Designing a nanobody against Fmp46

A site that mixes greasy helical side chains with polar, arginine-bearing loops poses two problems at once: a binder must cover the nonpolar surface and find partners for the polar groups it buries. The target here was such a site on Fmp46, a putative mitochondrial redox protein from Schizosaccharomyces. Every structure below, and every gain or loss in binding, was a computational estimate rather than a measurement.

Target sequence: MFGLTTKRILTLFTKKRQTLVEQKLTEYMIAGEKTDNQMLHFKLQVETATPTLDQLNIMLSNIGKDKSDLLVAGATSIEDALTKYQHDNQLFRRPCLVDWDKGKVSPYSILLQTRDFSKLL

Starting nanobody: EVQLVESGGGVVQPGGSLRLSCVASRITVSRYPMAWYRQTPGNQRDWLATIYIDGGTDYADSVKGRFTVSRDNAKNTVYLQMNSLRPEDTALYYCRDELYDYWGQGTLVTVSS

A model of the two together, with the target as the first chain:
């Protein structure tokens, strides 16, 4: 049963100058966007800018307070993550995949866990 | 501050072997994908091998079957075992943290007859 009027939105936050692993991940996600499978029907936004504060707050809330370090390096809490990020937005850890409709945040440690990306979709 | 220190480079004859080491400080090598690159003068750094967080590995076609990446988590060290070396393998070899884009200073490998 569809809960959406359009394709669900996935954002892949990645670096402008990608490593090979990031390129392979990006290529895999692009290929998934083009599939004609209703269960995998999504629009991919590949974003090289760091998230807005509103985006980051949503991401921190969804990943959980005990996992803030996975989004912002060295963070010990959501508040600490936001403070550190405002001081230095390069502390944001990439790659990071966000499904905004489901509130699912997949940090670098999940995305780069293995060379086999098939489990991410 | 994060530091990656490569060692083990040297001069070797074609067909020879070397093992490179990359000792990390201030990061834990098992928490990030770690990679080896090489660079010849006037060229960009070329990717060679990656070891993923789960220990799985991947290689560039030019070195597949000859090079092996591994790590020792207790020593916080990543290795590159290079076998069947060729003159075209002559380069400065770097290890890299694939998350934060930290690089070592490099270790020179010269393969000459």
């Amino acid at each position: 049963m569809f809960g959406l009027t359009t394709k669900r939105i996935l954002t892949l936050f990645t670096k402008k100058r990608q490593t090979l692993v990031e390129q392979k991940l990006t290529e895999y996600m692009i290929a998934g966007e083009k599939t004609d499978n209703q269960m995998l029907h999504f629009k991919l936004q590949v974003e090289t800018a760091t998230p807005t504060l509103d985006q980051l707050n949503i991401m921190l809330s969804n990943i959980g307070k005990d996992k803030s370090d996975l989004l912002v390096a060295g963070a010990t809490s959501i508040e600490d993550a936001l403070t550190k990020y405002q001081h230095d937005n390069q502390l944001f850890r990439r790659p990071c995949l966000v499904d905004w409709d489901k509130g699912k945040v997949s940090p670098y440690s999940i995305l780069l866990q293995t060379r086999d990306f098939s489990k991410l979709l | 501050e994060v530091q990656l220190v490569e060692s083990g480079g040297g001069v070797v004859q074609p067909g020879g072997s070397l093992r490179l080491s990359c000792v990390a400080s201030r990061i834990t090598v098992s928490r990030y994908p770690m990679a080896w690159y090489r660079q010849t003068p006037g060229n960009q750094r070329d990717w060679l091998a990656t070891i993923y967080i789960d220990g799985g590995t991947d290689y560039a076609d030019s070195v597949k079957g000859r090079f092996t990446v591994s790590r020792d988590n207790a020593k916080n060290t990543v290795y590159l075992q290079m076998n069947s070396l060729r003159p075209e393998d002559t380069a400065l070899y770097y290890c890299r943290d694939e998350l934060y884009d930290y690089w070592g200073q490099g270790t020179l490998v010269t393969v000459s007859s």

Residues were numbered sequentially along each chain, not by an antibody scheme. In the binder, CDR1 lay against target Y108 and L112, CDR2 against V21 and the stretch from L112 to R115, and CDR3 against T19, R93 and Y108. Each step mutated the working design, meaning the best so far. Mutations always refer to the binder.

Step 1 made I53->L and D54->Q in CDR2. I53 had packed against target S109, L112 and Q113, while D54 had hydrogen-bonded to T114 and, backbone to backbone, to Q113. The pair probably left the binder holding much less tightly, by prediction. No reliable bound structure emerged, so the cause was uncertain, though shifting a branch and lengthening a side chain may have upset a close fit.

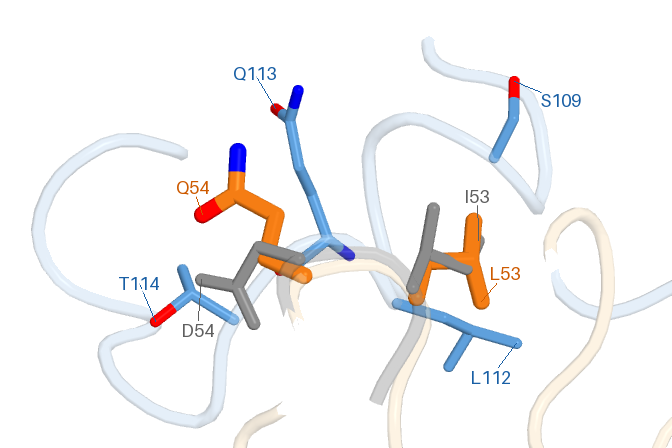
I53->L and D54->Q beside target S109 and L112 to T114, with old side chains gray, new ones orange and target residues blue. Each close-up shows one of several predicted models, with close polar atoms joined by dashes; the text goes by what most predictions agree on, which may be fewer bonds.

Step 2 changed three tyrosines with Y32->H, Y52->W and Y100->I. Y32 had rested on target Y108, Y52 on V21, T114 and R115, and Y100 on A73 and R93, hydrogen-bonding to the latter. Judged against the working design, the predicted hold was far looser. The variant could not be placed with confidence. Isoleucine lacks Y100's hydroxyl and tryptophan needs more room, but neither could be singled out.

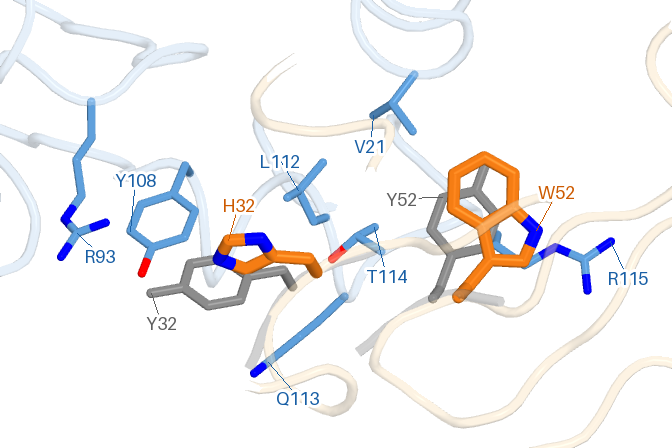
Y52->W and Y32->H near target V21, Y108 and L112 to R115.

Step 3 combined Y32->S, E98->D and L99->I. Y32 and L99 had both touched target Y108, and E98 had hydrogen-bonded to T19. In the working design, these shifted computed binding very unfavorably, leaving no dependable model of the complex. Aspartate keeps glutamate's charge but is one carbon shorter, so lost reach was one possible cause.

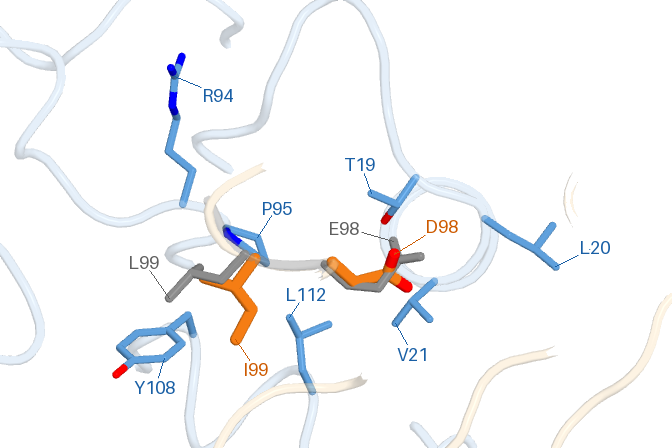
L99->I and E98->D near target T19 to V21, Y108 and L112.

Step 4 introduced G56->K and L99->R. G56 had made no lasting contact, and L99 had leaned on target Y108. The mutations greatly weakened predicted binding, and the binder's position became uncertain. Two added positive charges may have been unwelcome at a site already carrying R93, R94 and R115.

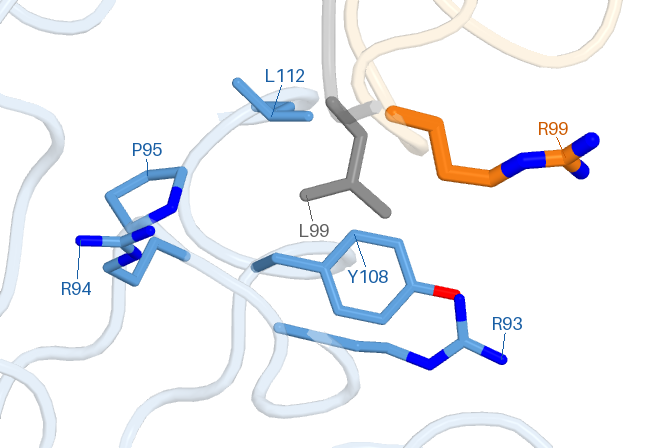
L99->R near target R93, R94, Y108 and L112.

Step 5 made D54->N, T57->I and R96->L. D54 had bonded to target Q113 and T114, T57 through its backbone to R115, and R96 had lain against T19. Incorporating them was expected to reduce affinity. With no trustworthy structure, the contacts could not say which was responsible.

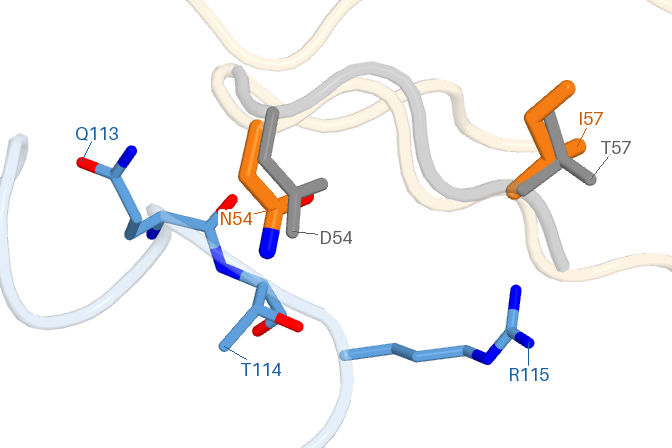
D54->N and T57->I, overlaid on the earlier pose, beside target Q113 to R115.

Step 6 paired D54->A with T57->I, at the same two positions facing target Q113 to R115. The computed verdict was a gain, and this became the working design. A54 lost the contacts with T114 but kept the backbone bond to Q113, and I57 only grazed R115. Elsewhere E98 stopped packing on T19, while binder I53 gained a backbone bond to L112 and contact with Y108, and D58 settled against R115. The benefit may thus have come from a reseated loop. Evidently T57->I had not been enough by itself to explain step 5.

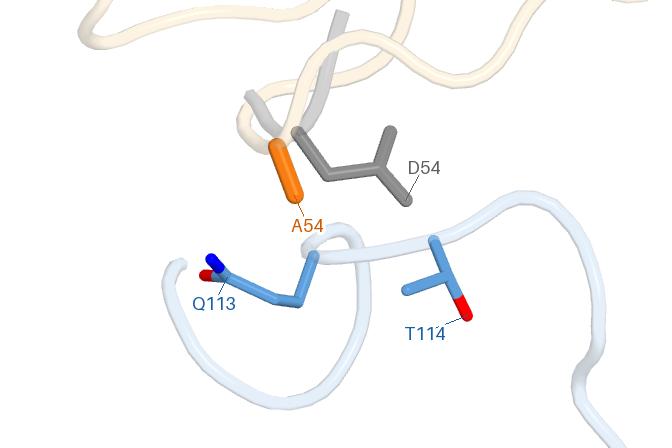
D54->A beside target Q113 and T114.

Step 7 brought in Y32->W, I57->W and D58->W. Y32 had touched target Y108, I57 had brushed R115, and D58 had formed a salt bridge with that arginine. In the model, the trio probably left the binder attached much less tightly. No convincing complex was found. Three bulky rings may have crowded the interface, and tryptophan could not replace the charge pairing.

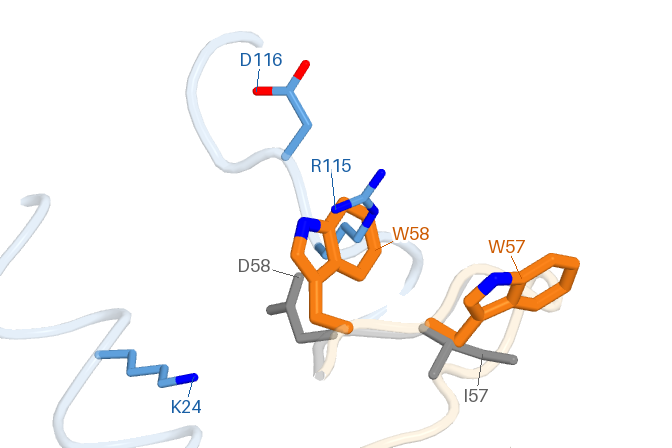
D58->W and I57->W, overlaid on the earlier pose, near target K24, R115 and D116.

Step 8 made Y32->D and G56->L. Y32 had lain against target Y108, and G56 had scarcely reached R115. Compared with the working design, the computed grip was far looser, and no placement was reliable. Leucine may have been too large for the glycine's spot, or aspartate unsuited to a neighboring ring.

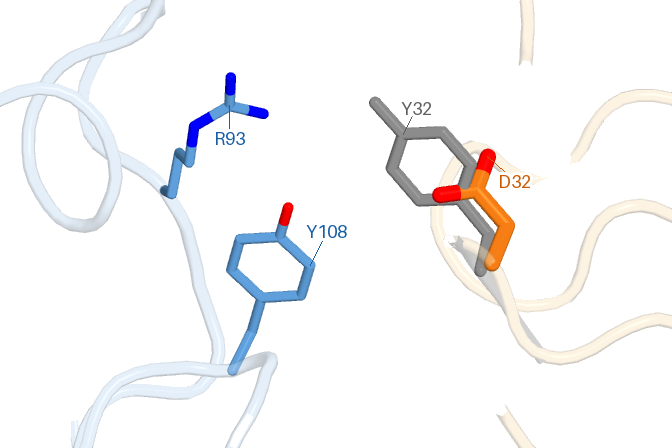
Y32->D, overlaid on the earlier pose, near target R93 and Y108.

Step 9 combined I53->P, A54->D and G56->S. I53 had touched target Y108, S109, L112 and Q113, with a backbone bond to L112; A54 had held Q113, and G56 had skimmed R115. Placed in the working design, they shifted predicted binding very favorably and were carried forward. P53 kept only the packing on L112 and Q113, but D54 recovered its hydrogen bond to T114, and S56 bonded to both T114 and the backbone of R115. Binder Y52 also reached Q113, and R96 and E98 made contacts with T19. Proline may have stiffened the loop while short polar side chains satisfied the target's polar groups, although the credit could not be divided.

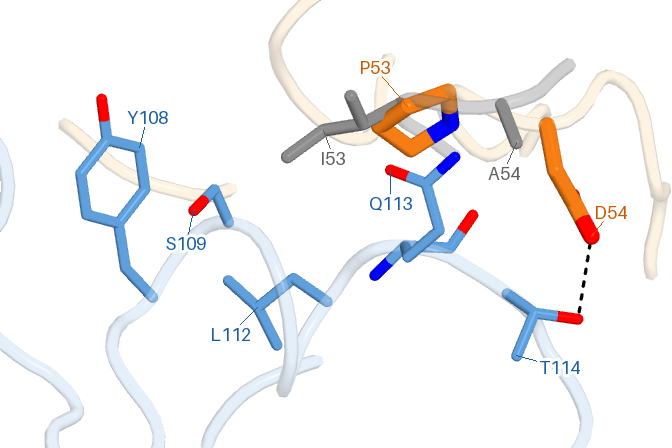
I53->P and A54->D beside target Y108, S109 and L112 to T114.

Step 10 made Y52->N and L99->V. Y52 had spanned target V21 and Q113 to R115, while L99 had packed on Y108 and bonded through its backbone to K15. The pair sharply weakened modelled binding and gave no credible complex. Both replacements were smaller and may have left gaps.

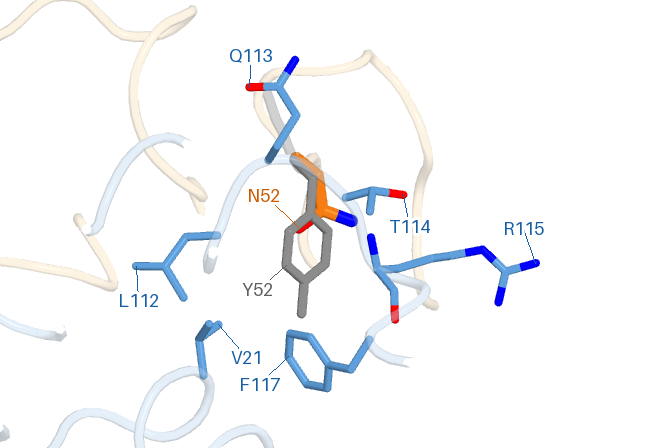
Y52->N, overlaid on the earlier pose, near target V21 and L112 to R115.

Step 11 paired Y52->Q with D97->S. Y52 had bridged target V21 and the Q113 loop, whereas D97 had no regular partner. Incorporating these was predicted to reduce affinity greatly. The binding geometry was unresolved, but a flexible amide seemed a poor substitute for a broad, flat ring.

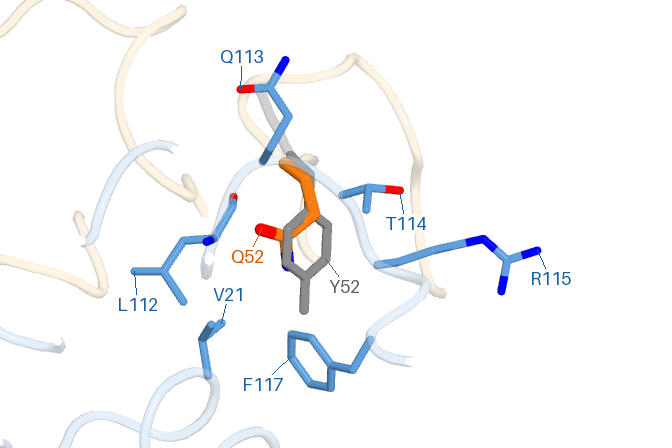
Y52->Q, overlaid on the earlier pose, near target V21 and L112 to R115.

Step 12 introduced R31->N and S56->N. R31 had hydrogen-bonded to target Y108, and S56 to T114 and the R115 backbone. The predicted verdict was a large loss. N31 made no persistent contact, and N56 still touched R115 but formed neither bond. Binder L99 gained contact with L112, while E98 lost its bond to V21 and D101 left T19. Asparagine perhaps could not put its polar atoms where serine's hydroxyl had been.

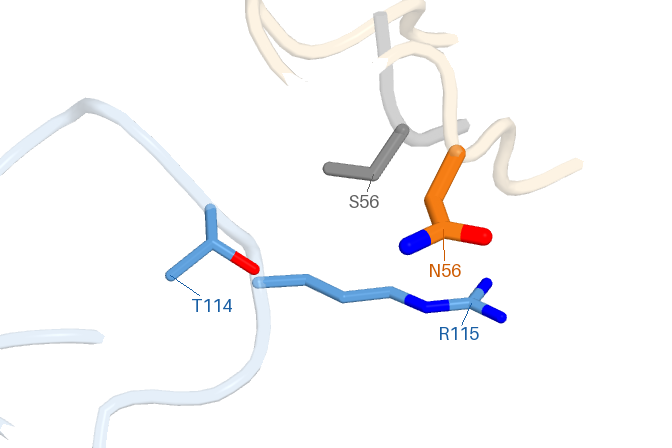
S56->N beside target T114 and R115.

Step 13 made I57->D and E98->I. I57 had only skirted target R115, but E98 had hydrogen-bonded to T19 and the backbones of L20 and V21. According to the prediction, the pair probably left binding much less tight. No secure structure resulted. Backbone NH groups near a helix start welcome a carboxylate, a role isoleucine could not have filled.

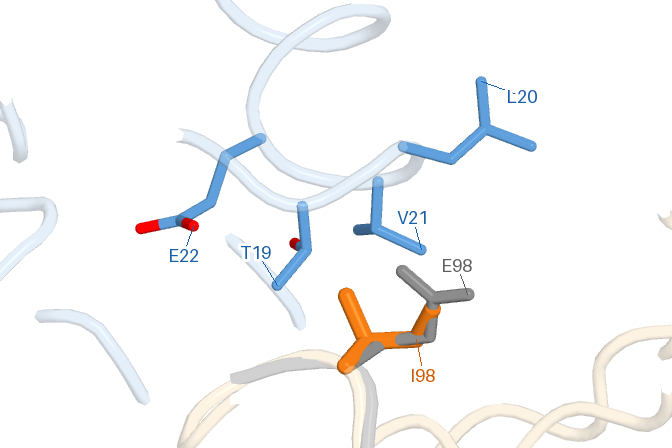
E98->I, overlaid on the earlier pose, beside target T19 to E22.

Step 14 combined P53->I, D54->N and S56->G. P53 had packed on target L112 and Q113, D54 had bonded to Q113 and T114, and S56 to T114 and R115. Relative to the working design, the modelled hold was far looser. I53 regained S109, but N54 lost the hydrogen bond to T114 and G56 made no stable contact. Binder Y52 left Q113, and E98 lost bonds to T19 and V21. The CDR2 network apparently mattered more than the added packing and may have helped seat CDR3.

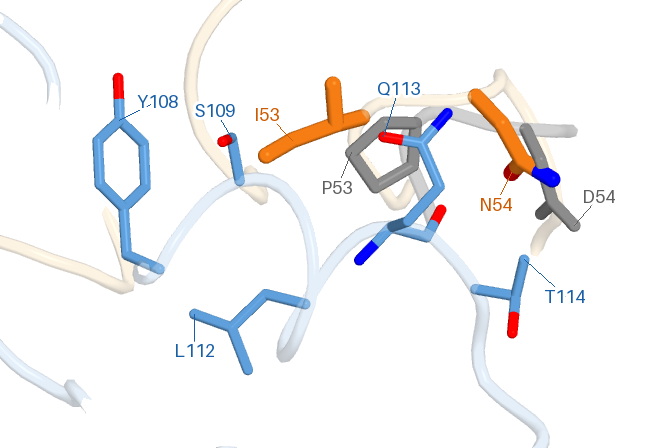
D54->N and P53->I beside target Y108, S109 and L112 to T114.

Step 15 paired P53->I with E98->D. P53 had rested on target L112 and Q113, and E98 had gripped T19 to V21. Put into the working design, they moved expected binding very unfavorably, with no clear bound position. Both mutations had appeared in earlier losses, so either loop flexibility or shortened reach could have been responsible.

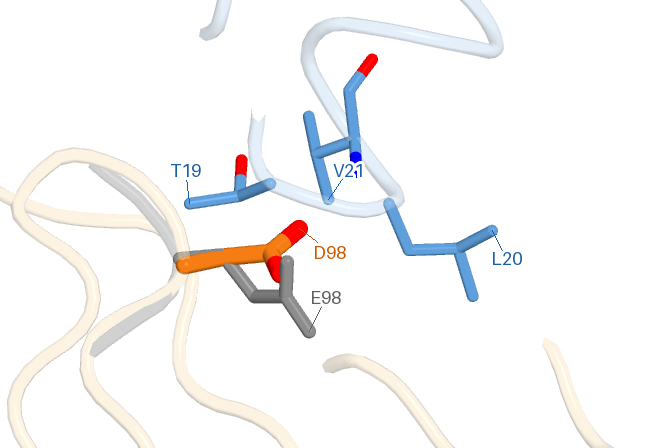
E98->D, overlaid on the earlier pose, beside target T19 to V21.

Step 16 made T50->N and R96->N. T50 had lightly touched target V21, and R96 had packed against T19. These greatly weakened computed binding, and the complex could not be modelled reliably. Such modest contacts did not explain so large an effect.

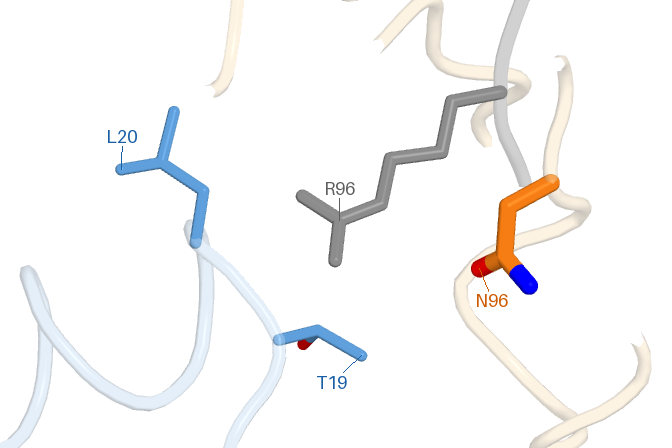
R96->N near target T19 and L20.

Step 17 combined Y52->N with D97->E. Y52 had covered target V21 and Q113 to R115, and D97 had made no consistent contact. Incorporating them was expected to reduce affinity severely, and no dependable structure emerged. Losing the ring was the likelier cause, since Y52 replacements had lost with different partners, though none was tested alone.

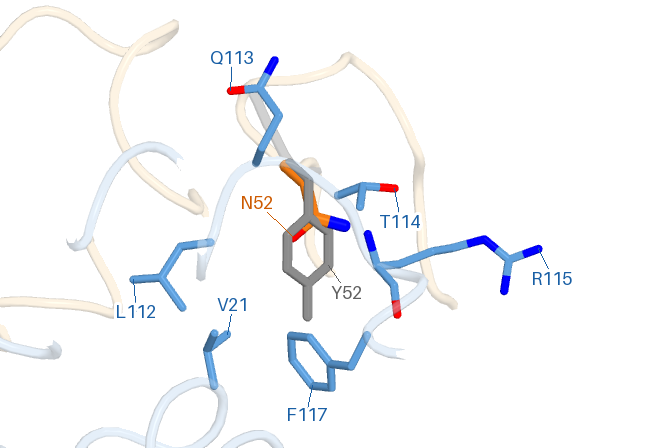
Y52->N, overlaid on the earlier pose, near target V21, L112 to R115 and F117.

Step 18 made R31->D and Y32->I in CDR1. R31 had hydrogen-bonded to target Y108, and Y32 had packed against it. The computed verdict was a gain, and both were kept. Neither new residue touched the target steadily, so contacts did not explain the result. Trading a positive charge for a negative one may have suited this basic site. Those Y108 contacts were evidently dispensable, so their removal was an unlikely explanation for earlier losses.

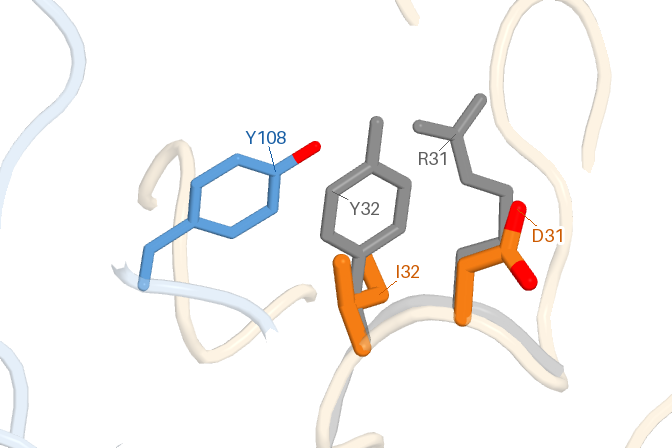
Y32->I and R31->D near target Y108.

This was the best design overall, with a confidently modelled interface and predicted binding far better than the start. It carried R31->D, Y32->I, I53->P, G56->S and T57->I, with position 54 back at aspartate.

Final nanobody: EVQLVESGGGVVQPGGSLRLSCVASRITVSDIPMAWYRQTPGNQRDWLATIYPDGSIDYADSVKGRFTVSRDNAKNTVYLQMNSLRPEDTALYYCRDELYDYWGQGTLVTVSS

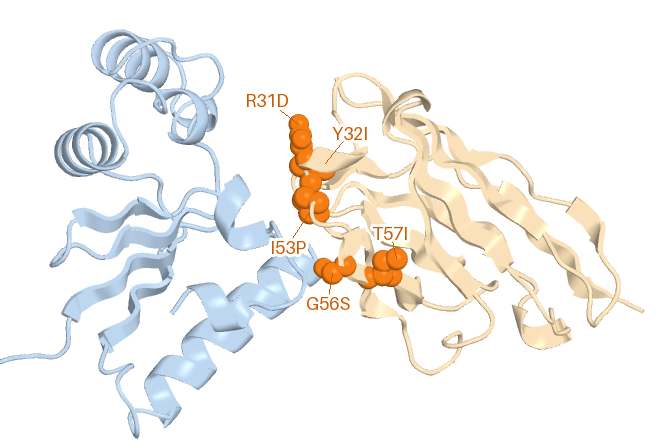
The whole final complex, with the target pale blue, the binder pale orange and side chains differing from the start as orange spheres.

The predictions favored a binder with two main anchors, although no mutation was tested singly. In CDR2, they favored tyrosine at 52 across target V21 and Q113 to R115, proline at 53 on L112 and Q113, and short hydrogen-bonding residues, D54 and S56, facing T114 and R115. Alanine at 54 was tolerated, but the best designs had aspartate. Binder D58 paired with R115, and I57 bonded to it through the backbone. In CDR3, they favored a full-length glutamate at 98 against target T19 to V21, supported by R96 on T19, L99 on Y108 and Y100 bonded to R93. Binder P33 and W47 covered nonpolar surface at target L112, V21 and L20, while positions 31 and 32 needed no direct contact.

The predictions argued against replacing binder Y52, shortening or neutralizing E98, putting amides at 54, placing anything larger than serine at 56, crowding the R115 loop with tryptophans, and adding positive charge.